# Mutational series of a nanobody against an S4 domain protein

The target was an RNA-binding S4 domain-containing protein from Atribacterota, possibly a single domain of it. Its site combined a lysine-rich loop, a largely hydrophobic strand surface and an acidic loop flanked by aromatic residues.

Target sequence: MRLDKYLKVTKLIKRRTQAQIACKNNRVYLNSHIAKPSSMVKVGDEIKIVSPVMMLRVKVLQIPVNNQYSDDFFDVIEQKKLEAE

Starting nanobody: ELQLVESGGGLVQAGGSLTVSCAASGFTLSSGPSGWSRQAPGKERELVAMIRRLGRTFYADTVEGRFTISRDNAKNTLYLQMNSLKPEDTAMYYCVANTDGAYLGLYDGDNYWGQGTQVTVSG

The two are predicted to dock like this:
Amino acid sequence: MRLDKYLKVTKLIKRRTQAQIACKNNRVYLNSHIAKPSSMVKVGDEIKIVSPVMMLRVKVLQIPVNNQYSDDFFDVIEQKKLEAE
Amino acid sequence: ELQLVESGGGLVQAGGSLTVSCAASGFTLSSGPSGWSRQAPGKERELVAMIRRLGRTFYADTVEGRFTISRDNAKNTLYLQMNSLKPEDTAMYYCVANTDGAYLGLYDGDNYWGQGTQVTVSG
């Protein structure tokens, strides 16, 4: 599954266009490398997202096979508040 | 019209217990993640507990084993049971919710915040 679709379908990022922008701004890492929207996600991958206010690192547990939501698509490995102020 | 209203804060002695609650109006808490963030004077805001859309929970290491988050979907209310309280737990406790995300707080505009309830733990 494409990274931008994975982020949207798992609701890590609400909109696919937001996911694409985050990748293009070097805010999303796949296995410690800056990722493209088209990067392919597989079970066992680590995704790191750096938003303006936090860093979130997750382990991919499942690739969604339909549009149903699950709490079990990923596990949170690490979160860190990013304070700029 | 969207509101989160916290209650149940107060003064408690170290080792004591306290439950804080958060009543939501204008949206359904179970539509997304909700949780508790705390901020002590001069410290950064910390997400201490979160419950996801279908009930999966997260706890910060600083509170795991002592705090329990729960959600009553019929009452549209979020709870935090705090046991074995320490002076370090003294903070303003904020209810925070997202209406359609998998996790709280990736972007500031995604979350709704309450006004907070003060928890003070005396040694």

All structures and binding outcomes were computed predictions, not measurements. Numbering ran sequentially along each chain, without an antibody scheme.

Initially, binder CDR2 residues Arg52 to Arg56 gathered around target Tyr69 and Asp71, with Arg56 forming salt bridges to target Asp72 and Asp75. In CDR3, Tyr103 and Leu106 covered target Met54 and Leu56, and Asp100 paired with target Lys11. Each candidate was built from and compared with the incumbent, the best design so far.

## 1. R52T/N98R

R52T/N98R sharply reduced predicted binding, and the starting design remained the incumbent. Binder Arg52 had hydrogen-bonded to the target Asp71 backbone and lain against Phe74, whereas binder Asn98 had no stable contact. The candidate could not be placed reliably. Threonine was plausibly too short to replace arginine, although neither mutation was tested alone.

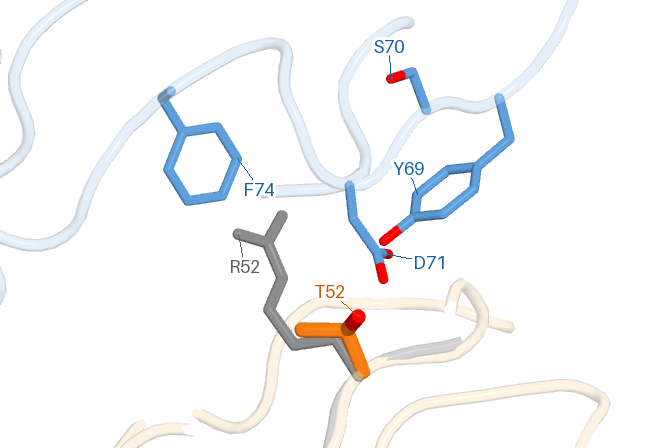
R52T on the earlier pose near target Tyr69, Asp71 and Phe74, with the old side chain gray, the new one orange and target residues blue. These views use one predicted model apiece and draw its polar contacts as dashes; the description keeps to bonds found in a majority of the models.

## 2. N98R/L104F

With N98R/L104F, predicted binding was greatly improved, and this candidate became the incumbent. Binder Leu104 had only grazed target Met54. Phe104 lay against target Ile49, Ser51, Met54, Met55 and Leu56 and formed a backbone hydrogen bond with Leu12, while binder Ala102 lost its original contacts. The larger ring probably suited this hydrophobic surface. Binder Arg98 had no stable partner, but an indirect contribution remained possible.

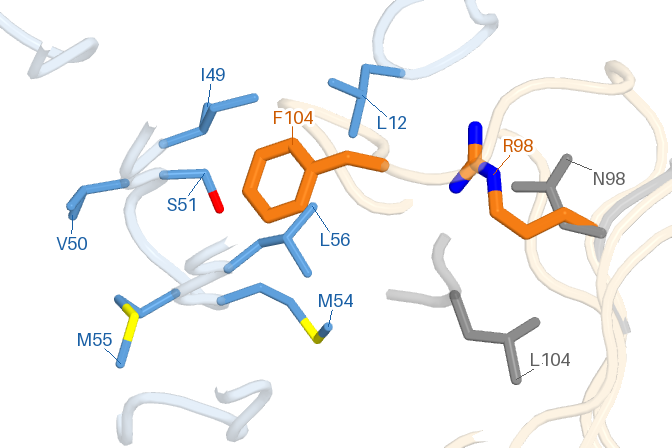
N98R/L104F with target Leu12, Ile49, Ser51, Met54, Met55 and Leu56.

## 3. R53Y/G55D

R53Y/G55D was much less likely to bind, by the model, and was discarded. Binder Tyr53 removed a positive charge near target Lys11 and touched both Lys11 and Tyr69, but lost the backbone hydrogen bond to target Asp71. Binder Asp55 kept glycine's backbone bond to Asp71, yet brought a second acid beside it, which may have been repulsive.

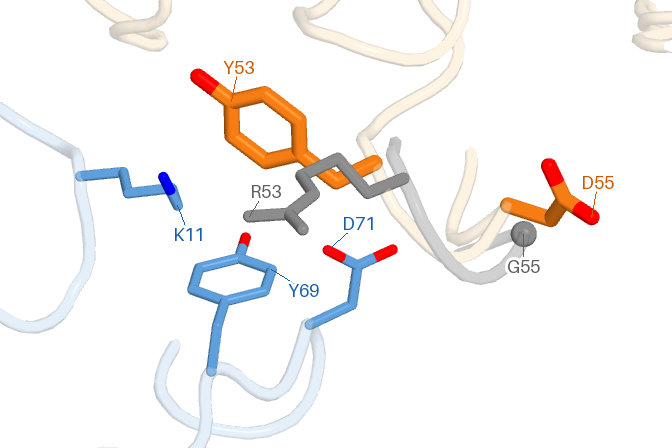
R53Y/G55D beside target Lys11, Tyr69 and Asp71.

## 4. A102P/G105E

Predicted affinity decreased steeply with A102P/G105E, so the incumbent stood. Binder Ala102 had touched target Ile13 and Lys14; in a shifted pose, Pro102 met Lys11 and Phe74. Binder Gly105 had skimmed target Ser51, and Glu105 only brushed Lys14, Val53 and Met54. Binder Tyr103 lost its backbone bond to target Lys11. Adding proline and removing glycine may have restricted the loop unfavorably.

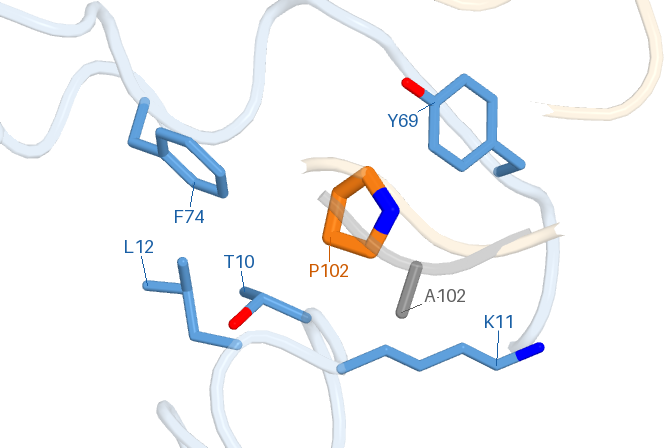
A102P with target Thr10, Lys11, Leu12, Tyr69 and Phe74.

## 5. R53L/F104M

R53L/F104M reduced predicted binding and was not kept. Binder Leu53 preserved arginine's contact with target Tyr69 and its backbone bond to Asp71. Binder Met104, however, traded the broad contacts of Phe104 for glancing ones with target Met54 and Gln79. The flexible methionine appeared a poor substitute for the ring in this loop arrangement.

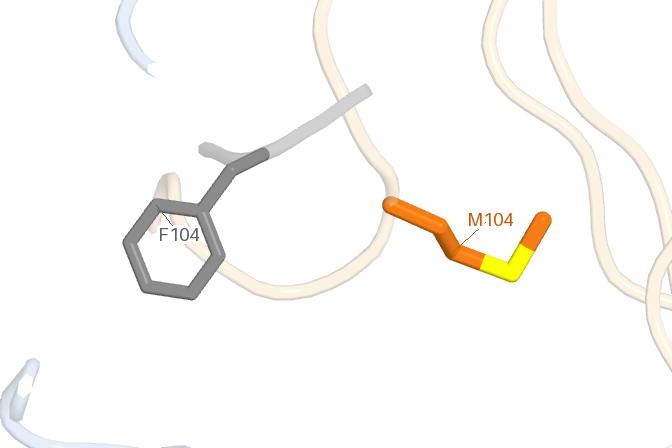
F104M, with no target residue near enough to be drawn.

## 6. L54N/F104Y

For L54N/F104Y, predicted binding was greatly reduced, and the incumbent was retained. Binder Leu54 had rested on target Tyr69 and Asp71, and binder Phe104 on the hydrophobic strand surface. Both mutations added polar groups, which can be costly to bury, but the model gave no dependable pose against which to check that explanation.

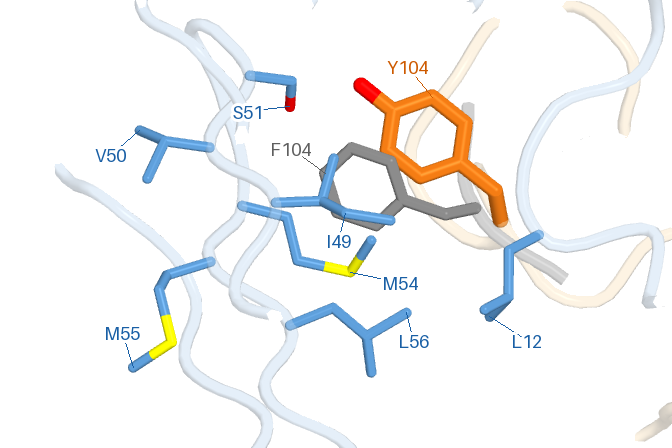
F104Y near target Leu12, Ile49, Ser51, Met54 and Leu56.

## 7. L106Q/D108N

Predicted affinity increased with L106Q/D108N, and both mutations joined the incumbent. Binder Leu106 had contacted target Gln18 and Ala22, whereas Gln106 lay against Ser51. Binder Asp108 had only brushed target Val53; Asn108 hydrogen-bonded to the backbones of target Lys11, Leu12 and Lys14 and touched Ile13. Unlike aspartate, asparagine can donate side-chain hydrogen bonds to carbonyls, which may have contributed. Binder Leu47 and Trp113 gained contact with target Leu82, and binder Phe104 now also sat there, away from the strands.

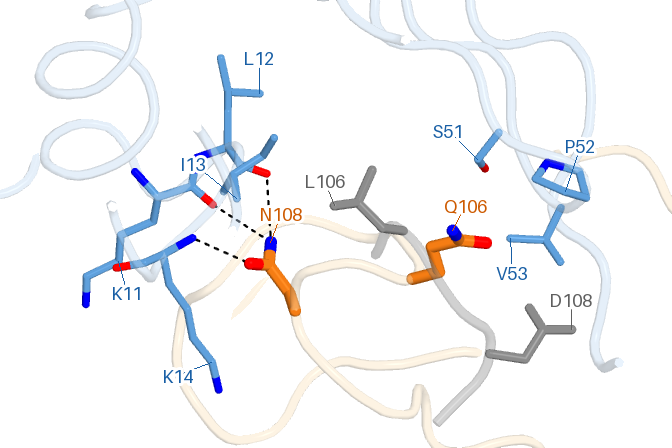
L106Q/D108N with target Lys11 to Lys14 and Ser51 to Val53.

## 8. R53Q/G55I

The R53Q/G55I candidate was less likely to bind, by the model, and was set aside. Binder Gln53 removed the like charge near target Lys11 and hydrogen-bonded to Tyr69, but gave up the backbone bond to target Asp71. Binder Ile55 retained its own bond to Asp71, although a branched residue may have strained a turn suited to glycine.

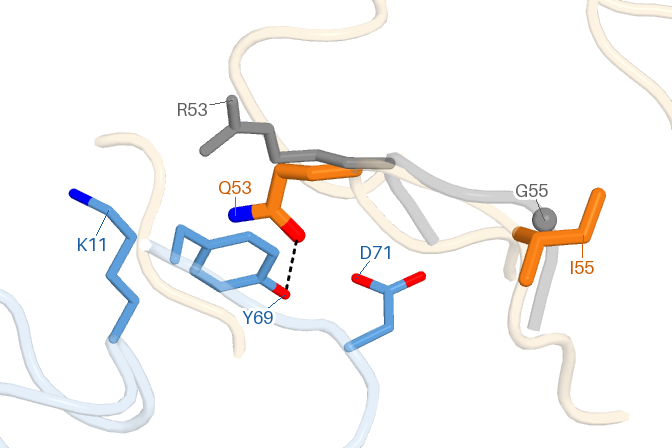
R53Q/G55I beside target Lys11, Tyr69 and Asp71.

## 9. R52T/Q106L

R52T/Q106L caused a large decrease in predicted affinity and was dropped. In the incumbent, binder Arg52 hydrogen-bonded to the backbones of target Asp71 and Phe74, and binder Gln106 touched target Ser51. No reliable pose emerged, as with the earlier R52T candidate, which pointed to the missing arginine as the likelier cause.

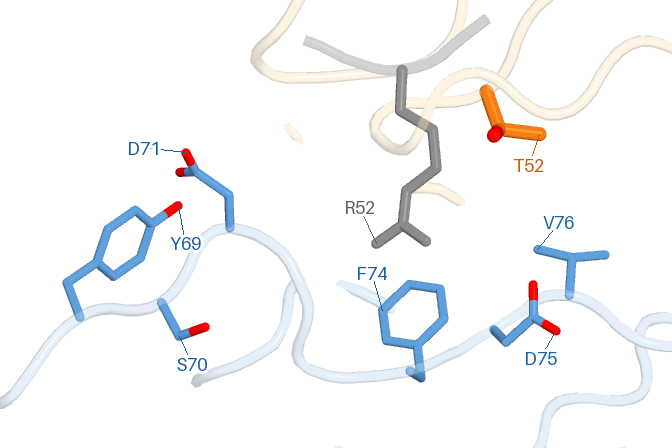
R52T near target Tyr69, Asp71, Phe74 and Val76.

## 10. R52T/N108D

With R52T/N108D, predicted binding was strongly reduced, leaving the incumbent in place. The mutations removed the donor groups through which binder Arg52 held the target's acidic loop and binder Asn108 held its lysine-rich loop. The new contacts were too uncertain to describe, but both attachments were plausibly lost.

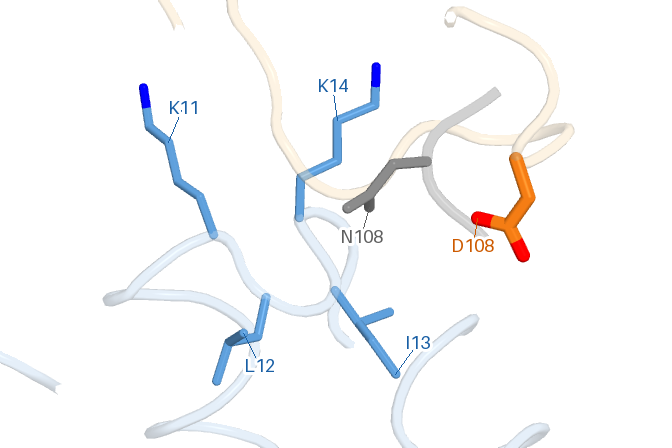
N108D on the earlier pose, with target Lys11, Leu12, Ile13 and Lys14.

## 11. R52L/Y103L

R52L/Y103L markedly decreased predicted affinity and was not carried forward. Binder Leu52 still touched target Asp71 but lacked arginine's hydrogen bonds and its contact with Phe74. Binder Leu103 kept the backbone bond to target Lys11 and contacts with Leu12, Leu56 and Phe74, but lost Val76 and the hydrogen bond to Gln79. At both positions, leucine seemed to lack the necessary reach and polar tip.

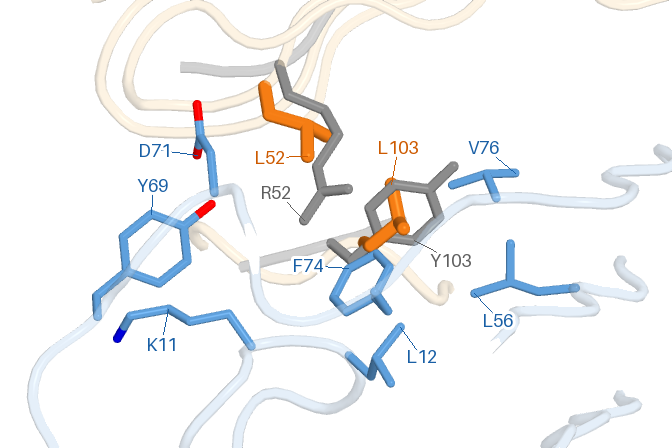
R52L/Y103L with target Lys11, Leu12, Leu56, Asp71, Phe74 and Val76.

## 12. R53F/D100Q

By the model, R53F/D100Q was far less likely to bind, and the incumbent stayed. Binder Phe53 remained against target Tyr69 without the backbone bond to Asp71. Binder Asp100 had formed a salt bridge with target Lys14, whereas neutral Gln100 found no lasting partner. Binder Tyr103 also lost its hydrogen bond to target Gln79. Any of these losses could have contributed.

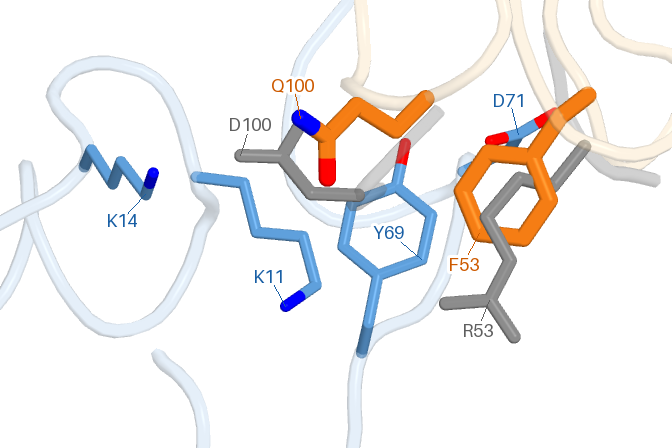
R53F/D100Q with target Lys11, Lys14, Tyr69 and Asp71.

## 13. A102P/Q106L

Predicted binding was reduced by A102P/Q106L, and neither mutation was kept. Binder position 102 moved from target Lys14 to Thr10, Lys11 and Phe74. Where binder Gln106 had touched only target Ser51, Leu106 also reached Ile13, Ile49, Met54 and Leu56. These gains apparently did not offset losses elsewhere, including the backbone bond from binder Tyr103 to target Lys11, which disappeared in both proline candidates.

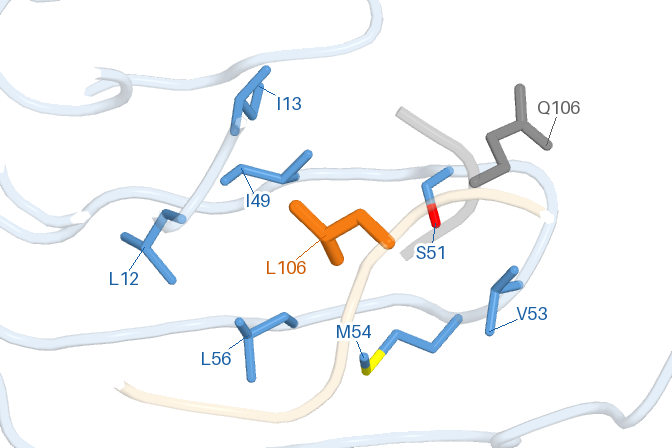
Q106L among target Ile13, Ile49, Ser51, Met54 and Leu56.

## 14. R52T/F58Y

R52T/F58Y greatly reduced predicted binding and was rejected. Binder Phe58 had lain across target Val76, Glu78 and Gln79, beside the loop held by binder Arg52. The model could not settle on a pose. Since tyrosine preserved the ring, the loss of arginine's hydrogen bonds was the more plausible explanation.

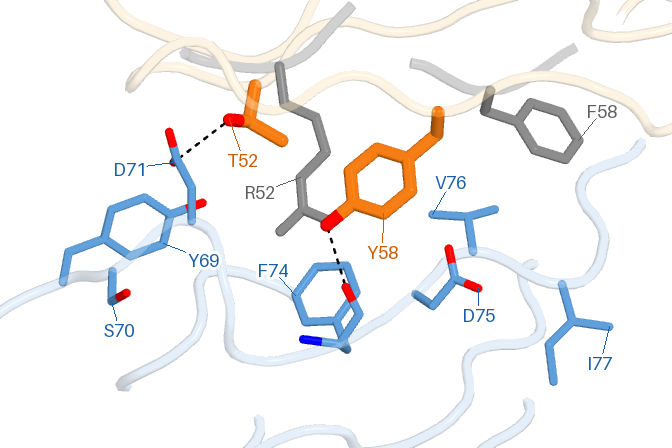
R52T/F58Y near target Asp71, Phe74, Asp75, Val76 and Ile77.

## 15. F58Y/F104L

F58Y/F104L left predicted binding essentially unchanged, so the incumbent was kept. Binder Tyr58 retained the contacts with target Val76, Glu78 and Gln79 and added a hydrogen bond to the Gln79 backbone. Binder Phe104, by now touching only target Leu82, gave way to a leucine that skimmed Met54 and Gln79. A gain may have balanced a loss, or both mutations may have mattered little here.

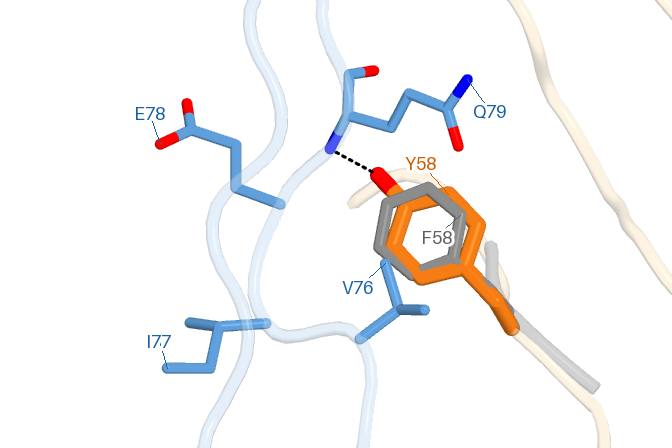
F58Y beside target Val76, Ile77, Glu78 and Gln79.

## 16. R52E/R56K

Predicted affinity decreased sharply for R52E/R56K, which was discarded. Binder Arg52 had bonded to the backbone of the target's acidic loop, and binder Arg56 had paired with its Asp72 and Asp75. No trustworthy pose was obtained. Lysine conserved the charge at position 56, whereas glutamate reversed it at 52 and was probably repelled by the aspartates.

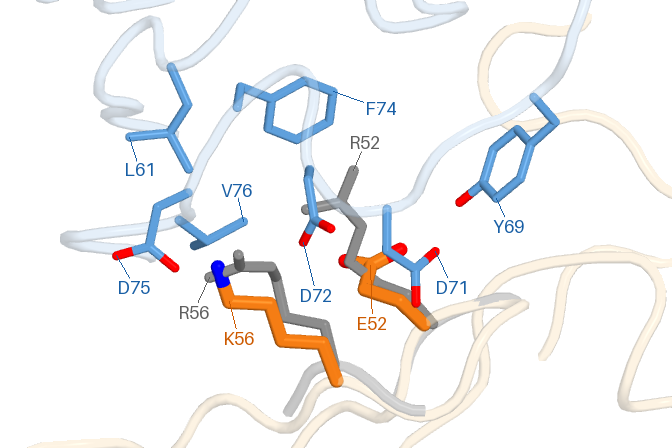
R52E/R56K on the earlier pose, with target Asp71, Asp72, Phe74 and Asp75.

## 17. R52F/A102T

R52F/A102T made binding much less likely in the model, and the incumbent held. Binder Phe52 still touched target Asp71 and Phe74 but could not supply arginine's hydrogen bonds. Binder Thr102 contacted target Lys14, as alanine had. The pose shifted, and binder Tyr103 lost contact with target Val76. Bulk alone thus seemed insufficient at position 52.

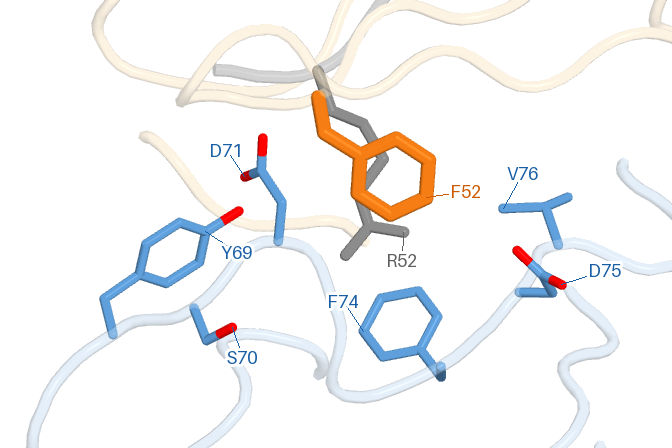
R52F near target Tyr69, Asp71, Phe74 and Val76.

## 18. L54N/Q106W

With L54N/Q106W, predicted binding was greatly reduced, and the candidate was not adopted. Binder Trp106 extended beyond glutamine's contact with target Ser51 to Ile13, Ala22, Ile49 and Val50. Binder Asn54 gained a hydrogen bond to target Asp72 but lost leucine's contact with Tyr69, and binder Gly55 and Arg56 lost their hydrogen bonds to target Asp71. Disruption of CDR2 probably outweighed the added contacts.

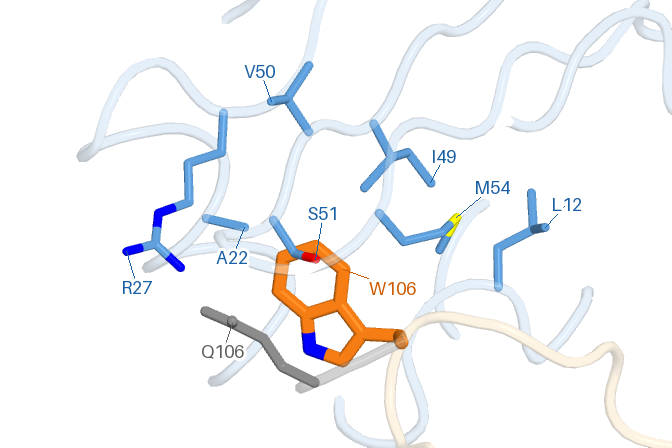
Q106W among target Leu12, Ala22, Arg27, Ile49, Val50 and Ser51.

## The best design and what the predictions favored

Candidate 7, carrying N98R/L104F/L106Q/D108N, ranked highest, with predicted binding greatly improved over the start and a confidently modelled interface.

Final sequence: ELQLVESGGGLVQAGGSLTVSCAASGFTLSSGPSGWSRQAPGKERELVAMIRRLGRTFYADTVEGRFTISRDNAKNTLYLQMNSLKPEDTAMYYCVARTDGAYFGQYNGDNYWGQGTQVTVSG

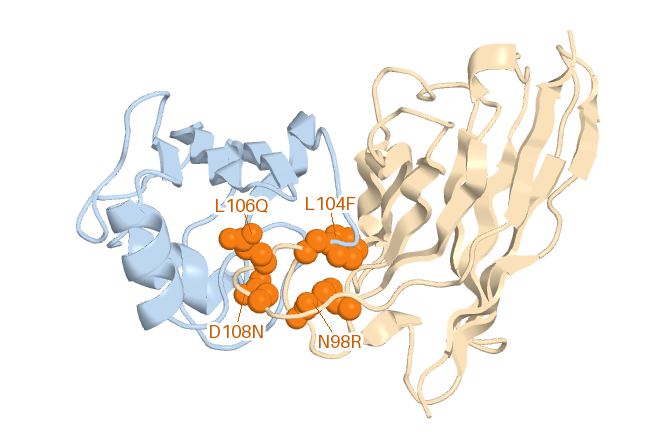
The final complex, with the target pale blue, the binder pale orange and side chains that differed from the start as orange spheres.

Because mutations came in pairs, preferences at single positions remained inferences. At the target's acidic loop, the predictions favored long, positively charged hydrogen-bond donors at binder positions 52 and 56, with Arg53, hydrophobic Leu54 and small Gly55 between them directing backbone bonds to target Asp71. Every candidate lacking Arg52 fared far worse.

At the lysine-rich loop, they favored an acid at binder position 100 and a neutral amide at 108, alongside Gln106. Binder Tyr103 linked that loop to the strands through its backbone, ring and hydroxyl. Position 58 appeared to accept phenylalanine or tyrosine. Phenylalanine was favored at 104, though less clearly once its contacts had moved to target Leu82, which framework Leu47 and Trp113 also covered.

The predictions argued against replacing binder Arg52 and against pairs containing asparagine at 54, an acidic or branched residue at 55, or proline at 102. Extra hydrophobic contact at 106 was not favored when hydrogen bonds to either target loop were lost alongside it.